# Editing an antibody Fv against a bacterial 4Fe-4S Mo/W bis-MGD-type domain-containing protein

Target sequence: MIKKMTCIECPIGCQLEVEIENGKVVRITGNKCEKGPRYAKQEIEAPARVLATTVLAKGLNLKMVPVRTTHPIPKAKLLEAMAEIKKIKLDRPVKVGDVIVKSFLGEADLIATREATRTLTLRSAAS

Starting Fv: VH: QVQLVQSGAEVKKPGSSVKVSCKASGGTFTMYFIHWVRQAPGQGLEWIGRIYFNILKTNYNQKFKGRATITADKSTSTAYMELSSLRSEDTAVYYCARLGNGYVNPESYWGQGTLVTVSS VL: QIQLTQSPSSLSASVGDRVTITCSASSSITLDYWYQQKPGKAPKAWIYYTDGLLSGVPSRFSGSGSGTDYTLTISSLQPEDFATYYCQQDENHLVTFGGGTKVEIK

Predicted structure:
């Protein structure tokens, strides 16, 4: 079958026509450079996405802390990823870039994209 | 409370194989790796490999590729490590461990260790 | 595969001494853990992500470093600190332990 897609590897935005057989790219036209064919192959044969979402927080100044994967993860794993993220309860302060889960799904680290600090009380530091 | 319970000690002959089990129980967080780490008498810790329990994805130390096989059975919450073509240098305590994996679970949990002795 | 070199391999020190253990990596990492191991027991996580103390770890312990060079420091050595300490990293889905540093009390 033939799929039309826009290459996003550079500002030109080439309009690609991609011929697919048995889940593999067999022909690409419309590219102006080698980045187009590489982009199309990745999207068709091994689609991947950076996952950005939130995790539940406990005792922090945010009720939900934004997180993302450090790399794209297989698109086929996104539903499982969301199911696992729903189980997370973050109860420690974090800075931007701190690793919430190392090697999440065996694919990439899950990192905080926003700082979250402990909810302050007069007694929290004295205990 | 997370617990890892390993199978008992084994005595093996050179050239044979050993398969050590590690049953995981407890805890409310299921997103984890089971690691296999060995320690020869008087020596340091040596990582063999790991398995991501929910999708069974493995990673191996290059030293053990071709000899070590790590598997898991999700229905019994049990991981296994099989080491083939045993040599006397493979005599060690073999640990399974759930190592910490970020700020949500910084703690580690180790099995009791399984002594594997390889002698003729 | 990244290698971790710990120094010294062993040391003896008196109670109250400041002790510093180093862990050097063959390439740039973020150090995942320091472990404490006592004879006949499995290792225990002691310091995580360079400088975070696990629950129950005394405040005399600290960690620092970046890139290829990391340290564990005991500000005032106590008799219960007799143990072997290991550093650990997890870059590119491959785990490496340092060779260990045995700390003995004089």
């Amino acid at each position: 079958m033939i799929k039309k897609m826009t290459c996003i590897e550079c500002p030109i935005g080439c309009q690609l026509e991609v011929e697919i057989e048995n889940g593999k790219v067999v022909r690409i036209t419309g590219n102006k450079c080698e980045k187009g064919p590489r982009y199309a192959k990745q999207e068709i044969e091994a689609p991947a996405r950076v996952l950005a979402t939130t995790v539940l927080a406990k005792g922090l100044n945010l009720k939900m802390v934004p997180v993302r994967t450090t790399h794209p993860i297989p698109k086929a794993k996104l539903l499982e990823a969301m199911a696992e993220i729903k189980k997370i309860k973050l109860d420690r302060p974090v800075k931007v870039g701190d690793v919430i889960v190392k090697s999440f799904l065996g694919e990439a680290d899950l990192i905080a994209t926003r700082e979250a600090t402990r909810t302050l009380t007069l007694r929290s530091a004295a205990s | 409370q997370v617990q890892l319970v390993q199978s008992g000690a084994e005595v093996k002959k050179p050239g044979s194989s050993v398969k050590v089990s590690c049953k995981a129980s407890g805890g409310t967080f299921t997103m984890y790796f089971i690691h296999w780490v060995r320690q020869a008498p008087g020596q340091g810790l040596e990582w063999i490999g790991r398995i991501y329990f929910n999708i069974l994805k493995t990673n191996y130390n290059q030293k053990f590729k071709g000899r070590a096989t790590i598997t898991a059975d999700k229905s019994t919450s049990t991981a296994y490590m099989e080491l083939s073509s045993l040599r006397s240098e493979d005599t060690a305590v073999y640990y399974c461990a759930r190592l910490g994996n970020g700020y949500v679970n910084p703690e580690s949990y180790w099995g009791q260790g399984t002594l594997v002795t390889v002698s003729s | 595969q990244i290698q971790l070199t710990q120094s010294p391999s062993s040391l003896s020190a008196s109670v109250g001494d400041r002790v510093t253990i180093t862990c050097s990596a063959s390439s740039s990492i973020t150090l995942d853990y320091w472990y404490q191991q006592k004879p006949g027991k499995a290792p225990k996580a002691w310091i995580y992500y360079t400088d975070g103390l696990l629950s129950g770890v005394p405040s005399r312990f600290s960690g620092s470093g970046s890139g290829t060079d990391y340290t564990l420091t005991i500000s005032s050595l106590q008799p219960e600190d007799f143990a072997t300490y290991y550093c650990q990293q997890d870059e590119n889905h491959l785990v490496t332990f340092g060779g260990g540093t045995k700390v003995e009390i004089k």

Every structure and binding outcome here comes from computation, and none from measurement. Numbering runs sequentially along each chain rather than following an antibody scheme.

The site combines helical target residues Lys77, Glu80 and Glu84 with loop residues between Ile88 and Glu107. The binder's CDR-H3 pairs backbone to backbone with target Val99, Ile100 and Lys102, while CDR-H2 meets target Leu105 to Glu107. The light chain reaches target Val99, Lys102, Ser103 and Glu107. Each step edits the incumbent, the best design so far.

## Step 1: heavy-chain Asn54Asp + Asn101Ser

Heavy-chain Asn54 grazes target Glu80 and Glu84, and heavy-chain Asn101 shares a backbone hydrogen bond with target Lys102. Given these edits, the variant is expected to bind less well than the incumbent, which stays. Its pose is too uncertain to read, though aspartate beside two glutamates may be repelled.

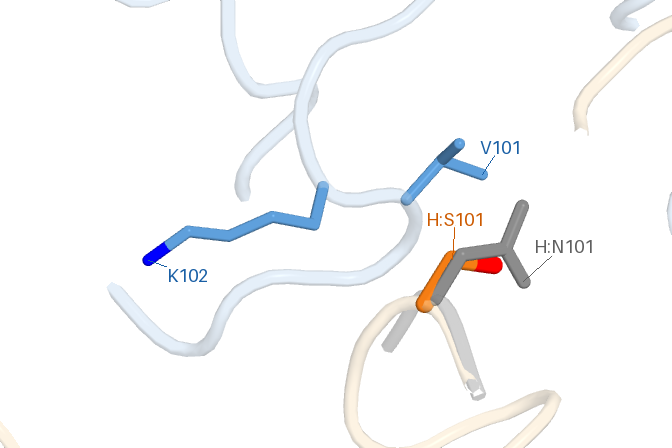
Heavy-chain Asn101Ser with target Val101 and Lys102, showing the old side chain in gray, the new in orange and target residues in blue. These views use one predicted model apiece and draw its polar contacts as dashes; a bond that most other predictions lack is treated as absent in the text.

## Step 2: heavy-chain Ile55Tyr + light-chain Asp90Glu

Heavy-chain Ile55, in CDR-H2, brushes target Lys77, Glu80 and Leu105. Light-chain Asp90, in CDR-L3, rests against target Lys102 and hydrogen-bonds to it using its own backbone. Predicted binding improves greatly, and this variant becomes the incumbent.

The tyrosine lies against target Lys77 and Glu80, hydrogen-bonding to the latter. The glutamate keeps the old contacts and adds a hydrogen bond to target Ser103. Longer reach plausibly helps at both positions, but their contributions cannot be separated.

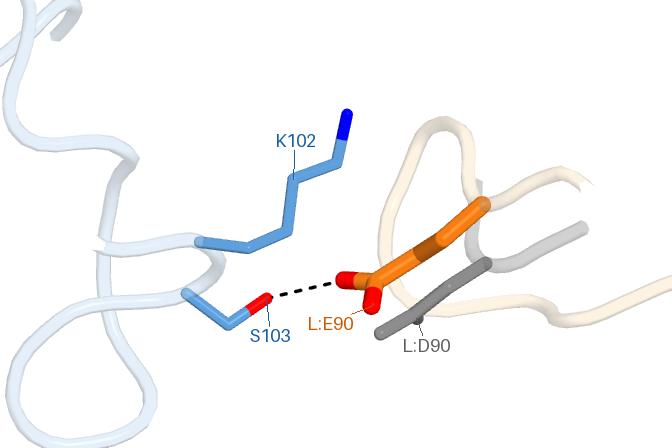
Light-chain Asp90Glu with target Lys102 and Ser103.

## Step 3: light-chain Glu90Gln + His93Gln

Light-chain Glu90 engages target Lys102 and Ser103, while light-chain His93 hydrogen-bonds to target Ser103 and the Glu107 backbone. If these edits go ahead, the incumbent is predicted to remain the better binder. Neither glutamine bonds to target Ser103, and removing a negative charge beside target Lys102 probably adds to the cost.

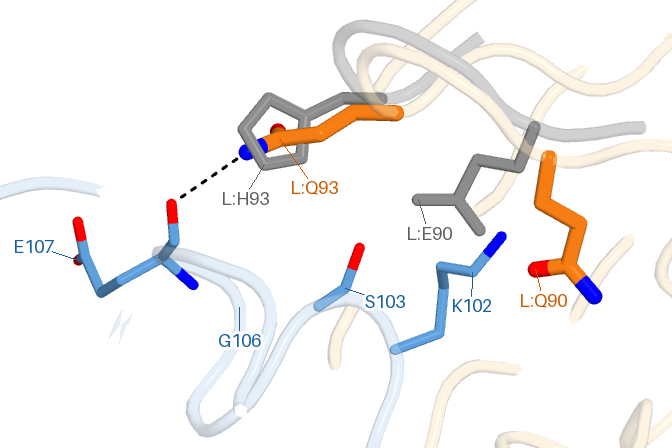
Light-chain Glu90Gln + His93Gln with target Lys102, Ser103 and Glu107.

## Step 4: heavy-chain Phe33Asn + Asn101Gln

Heavy-chain Phe33, in CDR-H1, covers target Ser103 and Gly106; heavy-chain Asn101 now only skims target Ile100 to Lys102. Modelled binding deteriorates after these edits. The glutamine stays peripheral, the new asparagine has no stable contact, and heavy-chain Arg50 loses its hydrogen bond to target Ser103. Losing the ring's packing is a likely cause.

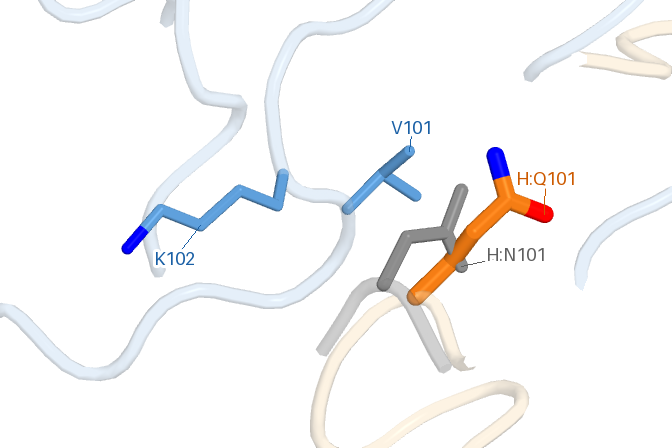
Heavy-chain Asn101Gln with target Val101 and Lys102.

## Step 5: heavy-chain Asn54Ser + Val104Ile

Heavy-chain Asn54 now hydrogen-bonds to target Glu80, and heavy-chain Val104 sits against target Ile88, Ile100 and Val101. The variant is expected to bind about as well as the incumbent, which stays. Serine loses the bond, while isoleucine still meets target Ile88 and Val101. The lost contacts appear to contribute little.

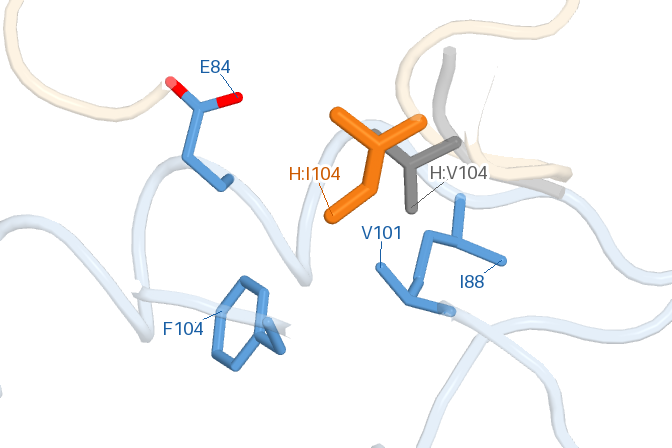
Heavy-chain Val104Ile, with the old binder overlaid on the new pose, near target Ile88 and Val101.

## Step 6: heavy-chain Met31Ile + Pro106Glu

Heavy-chain Met31 leans on target Glu80 and Glu84, and heavy-chain Pro106 on target Arg92. Predicted binding worsens with this pair. Isoleucine keeps both helix contacts, but glutamate finds no lasting partner, despite the nearby arginine. Heavy-chain Val104 also leaves target Ile88, so proline may have helped shape CDR-H3.

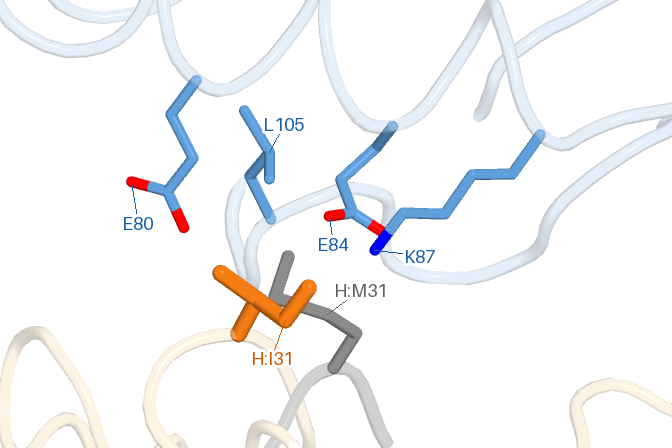
Heavy-chain Met31Ile with target Glu80 and Glu84.

## Step 7: heavy-chain Tyr52Phe + Asn54Lys

In CDR-H2, heavy-chain Tyr52 lies over target Leu105 and Gly106, and heavy-chain Asn54 hydrogen-bonds to target Glu80. With these edits, the incumbent is predicted to be outperformed, so both carry forward.

Phenylalanine preserves the packing, and lysine forms a salt bridge with target Glu80. Charge complementarity is the likely explanation: variants with aspartate, serine and lysine here rank worse, level and better, although each carries a second edit.

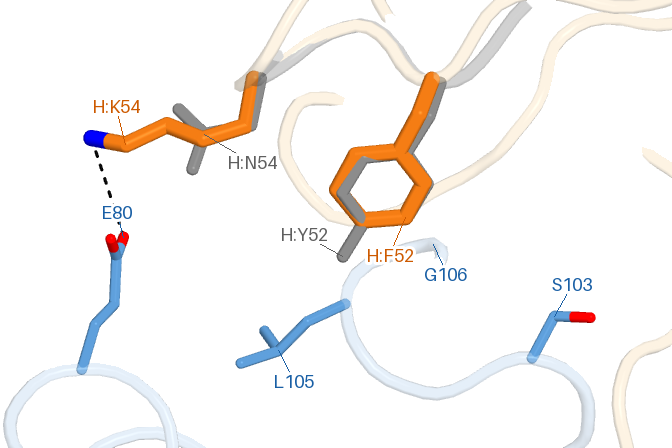
Heavy-chain Tyr52Phe + Asn54Lys with target Glu80, Leu105 and Gly106.

## Step 8: heavy-chain Gly102Arg + Val104Ala

Heavy-chain Gly102 lightly touches target Val99 to Lys102, and heavy-chain Val104 now only grazes target Ile88, Ile100 and Val101. Computed binding remains comparable, and the incumbent stays. Alanine contacts target Val101, while arginine lies along the loop and hydrogen-bonds to the target Val99 backbone. Repulsion from nearby target Lys102 may offset these gains.

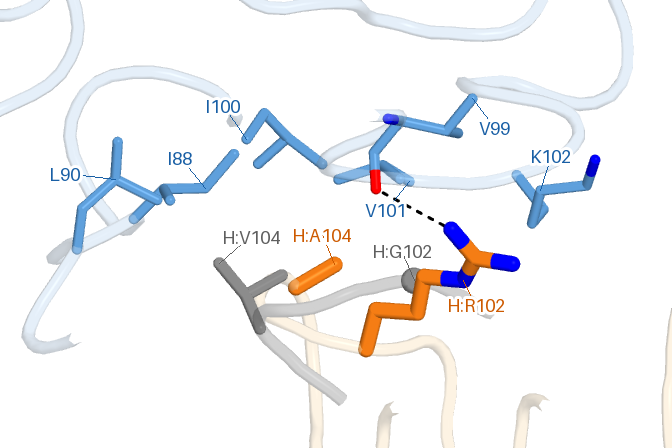
Heavy-chain Gly102Arg + Val104Ala with target Ile88 and Val99 to Lys102.

## Step 9: heavy-chain Phe33Gly + Phe52Leu

Together, these two heavy-chain rings cover target Ser103, Leu105 and Gly106. Given the edits, the variant is expected to fall short of the incumbent in binding. Glycine makes no persistent contact, and leucine scarcely reaches target Leu105 and Gly106. This stretch seems to suit broad aromatic surfaces.

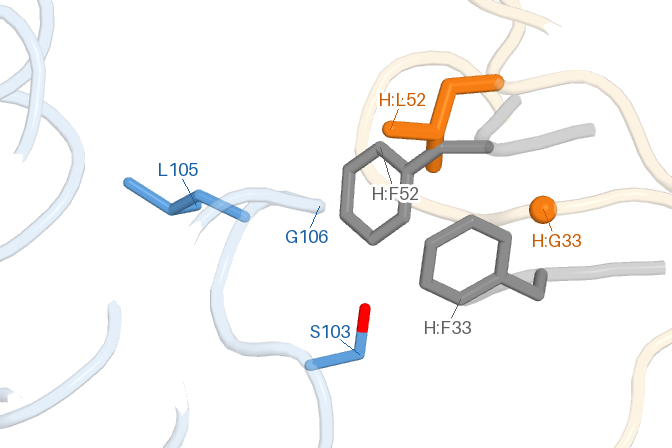
Heavy-chain Phe33Gly + Phe52Leu with target Ser103, Leu105 and Gly106.

## Step 10: heavy-chain Tyr103Phe + light-chain Tyr49Phe

Heavy-chain Tyr103 contacts target Val94, hydrogen-bonds to target Asp98 and pairs with the target Ile100 backbone. Light-chain Tyr49 rests on target Val99. Predicted binding holds, leaving the incumbent in place. Both rings keep their packing, and the heavy-chain ring trades its bond to target Asp98 for contact with target Arg92. Neither hydroxyl seems essential in this setting.

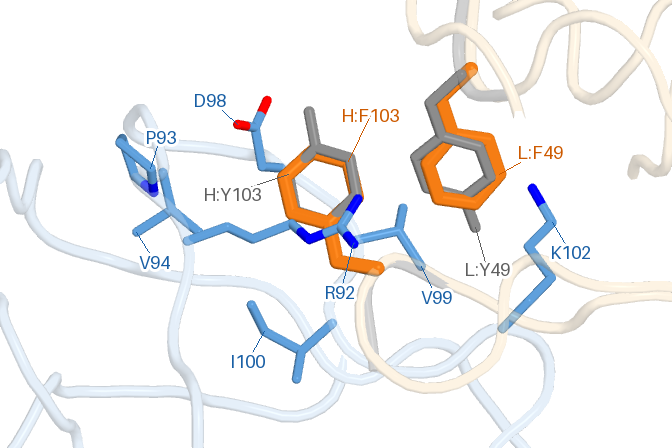
Heavy-chain Tyr103Phe + light-chain Tyr49Phe with target Arg92, Val94, Asp98 and Val99.

## Step 11: heavy-chain Tyr103Leu + light-chain Gly52Asn

Heavy-chain Tyr103 engages target Val94, Asp98 and Ile100, whereas light-chain Gly52, in CDR-L2, has no regular partner. With this pair, the variant is predicted to outperform the incumbent, and replaces it.

Leucine fits against target Arg92, Asp98, Val99 and Ile100, pairing backbones with the last two. Asparagine hydrogen-bonds to target Arg92, and light-chain Tyr49 gains a bond to the target Val99 backbone. The smaller leucine may let the loops settle together, though the asparagine could matter as much.

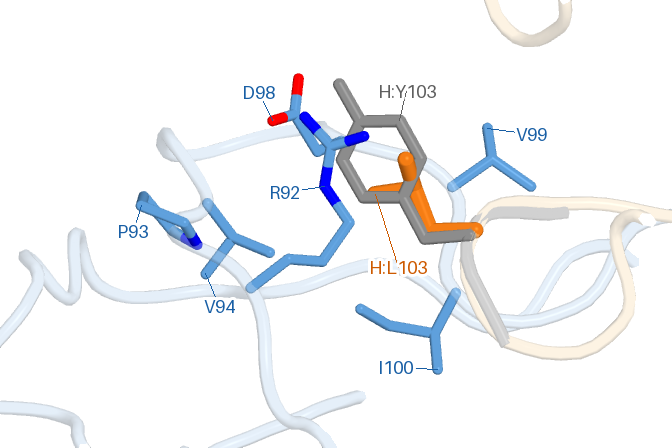
Heavy-chain Tyr103Leu with target Arg92, Asp98, Val99 and Ile100.

## Step 12: light-chain Asp32Leu + Asn52Asp

Light-chain Asp32 forms a salt bridge with target Lys102, and light-chain Asn52 bonds to target Arg92. Modelled binding remains comparable, so neither edit is kept. Both interactions disappear, but light-chain Thr30 now hydrogen-bonds to target Lys102 and light-chain Leu31 meets target Val99. These neighbours may compensate.

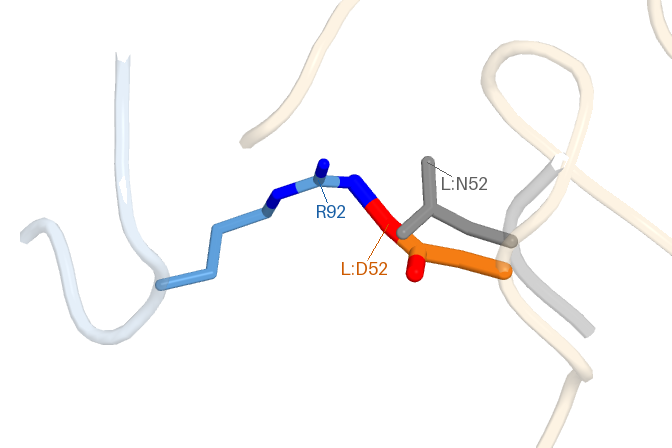
Light-chain Asn52Asp with target Arg92.

## Step 13: heavy-chain Phe33Asn + Gly102Glu

Heavy-chain Phe33 covers target Ser103 and Gly106; heavy-chain Gly102 skims target Val99, Ile100 and Lys102. The variant is expected to bind less well than the incumbent. Asparagine hydrogen-bonds to target Ser103 and glutamate contacts target Val99 and Lys102, but heavy-chain Leu103 loses its backbone bond to target Val99. The new contacts apparently cannot repay the lost ring and backbone pairing.

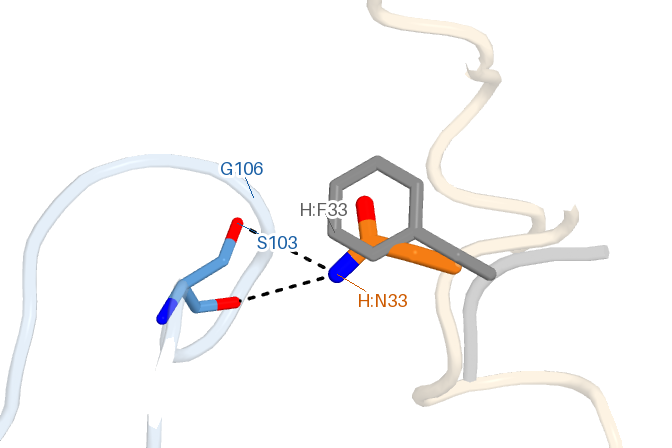
Heavy-chain Phe33Asn with target Ser103 and Gly106.

## Step 14: heavy-chain Leu103Tyr + light-chain Asn52Asp

Heavy-chain Leu103 pairs with the backbone of target Val99 and Ile100, and light-chain Asn52 bonds to target Arg92. Predicted binding worsens. Tyrosine reaches target Leu90 and Val94 but gives up the bond to target Val99, while aspartate only brushes the arginine. Since step 12 tolerates this aspartate, the tyrosine is the likelier cause, though neither step isolates it.

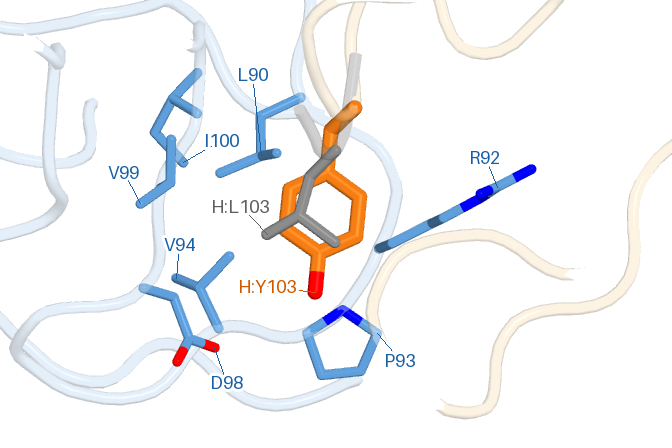
Heavy-chain Leu103Tyr with target Leu90, Arg92, Val94, Val99 and Ile100.

## Step 15: heavy-chain Gly102Ser + light-chain Leu31Pro

Heavy-chain Gly102 sits loosely by target Val99, Ile100 and Lys102; light-chain Leu31 has no stable target contact. If these edits go ahead, the incumbent is predicted to be matched, so it stays. Serine touches target Val101 and proline remains unengaged. New light-chain Thr30 contacts with target Val99 and Lys102 may balance those that heavy-chain Leu103 loses with target Asp98 and Val99.

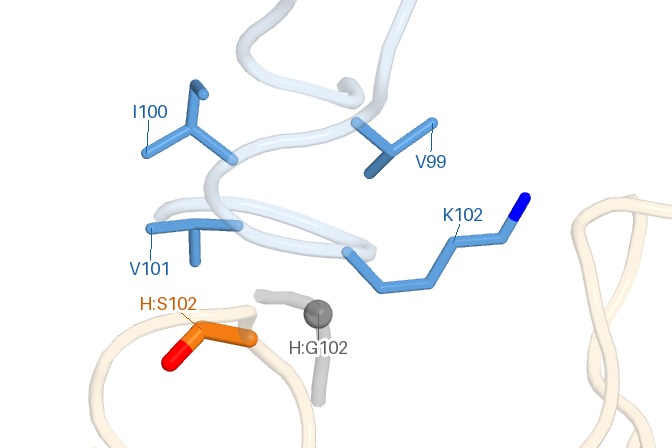
Heavy-chain Gly102Ser with target Val99 to Lys102.

## Step 16: heavy-chain Tyr55Met + light-chain Tyr49Leu

Heavy-chain Tyr55 rests on target Lys77 and hydrogen-bonds to target Glu80. Light-chain Tyr49 now hydrogen-bonds to target Asp98 and the Val99 backbone. Computed binding deteriorates after these edits. Methionine keeps only the lysine contact, and leucine hardly reaches target Val99. Neither side chain replaces tyrosine's ring or hydrogen bonds, which probably explains the decline.

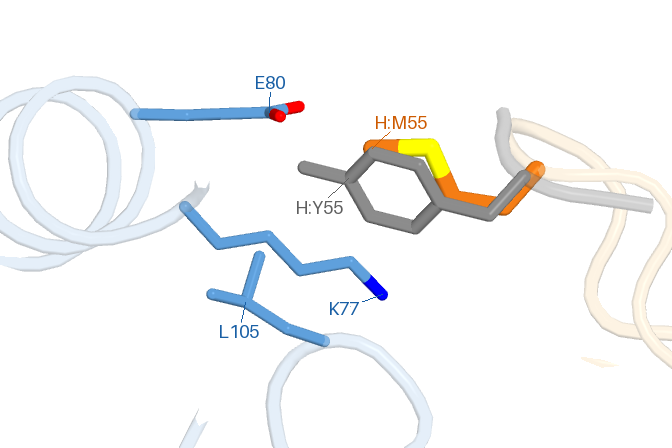
Heavy-chain Tyr55Met with target Lys77, Glu80 and Leu105.

## The edits carried forward

The step 11 variant ranks best overall and is predicted to bind far better than the start, with moderate confidence in its modelled interface. It carries heavy-chain Tyr52Phe + Asn54Lys + Ile55Tyr + Tyr103Leu and light-chain Gly52Asn + Asp90Glu.

Final Fv: VH: QVQLVQSGAEVKKPGSSVKVSCKASGGTFTMYFIHWVRQAPGQGLEWIGRIFFKYLKTNYNQKFKGRATITADKSTSTAYMELSSLRSEDTAVYYCARLGNGLVNPESYWGQGTLVTVSS VL: QIQLTQSPSSLSASVGDRVTITCSASSSITLDYWYQQKPGKAPKAWIYYTDNLLSGVPSRFSGSGSGTDYTLTISSLQPEDFATYYCQQEENHLVTFGGGTKVEIK

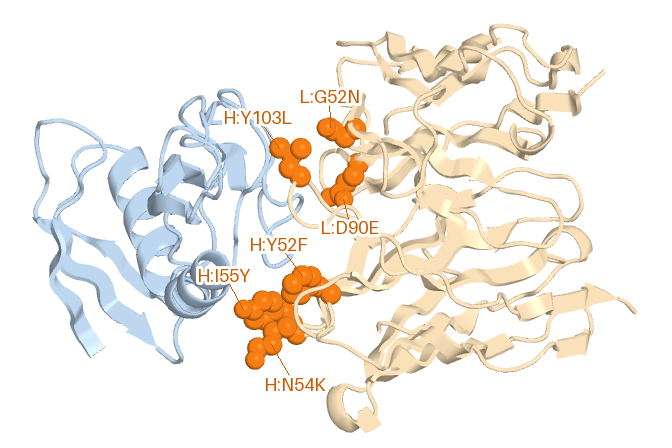
The final complex, with the target pale blue, the binder pale orange and side chains that differ from the start as orange spheres.

## What this target wants

Because the edits come in pairs, preferences at single positions are inferences. At the target helix, the predictions favor a positive charge at heavy-chain 54 and tyrosine at heavy-chain 55, both engaging target Glu80. Over target Ser103 to Gly106, they favor aromatic rings at heavy-chain 33 and 52.

Along target Arg92 to Ile100, they favor leucine at heavy-chain 103 with its backbone pairing intact, supported by heavy-chain Pro106, light-chain Asn52 and an aromatic ring at light-chain 49. Around target Lys102 and Ser103, they favor light-chain Glu90 and His93. Heavy-chain 104 accepts aliphatic side chains of several sizes.

The predictions argue against an acid at heavy-chain 54 or 106, glutamines at light-chain 90 and 93 together, and stripping the rings from heavy-chain 33, 52 and 55 or light-chain 49.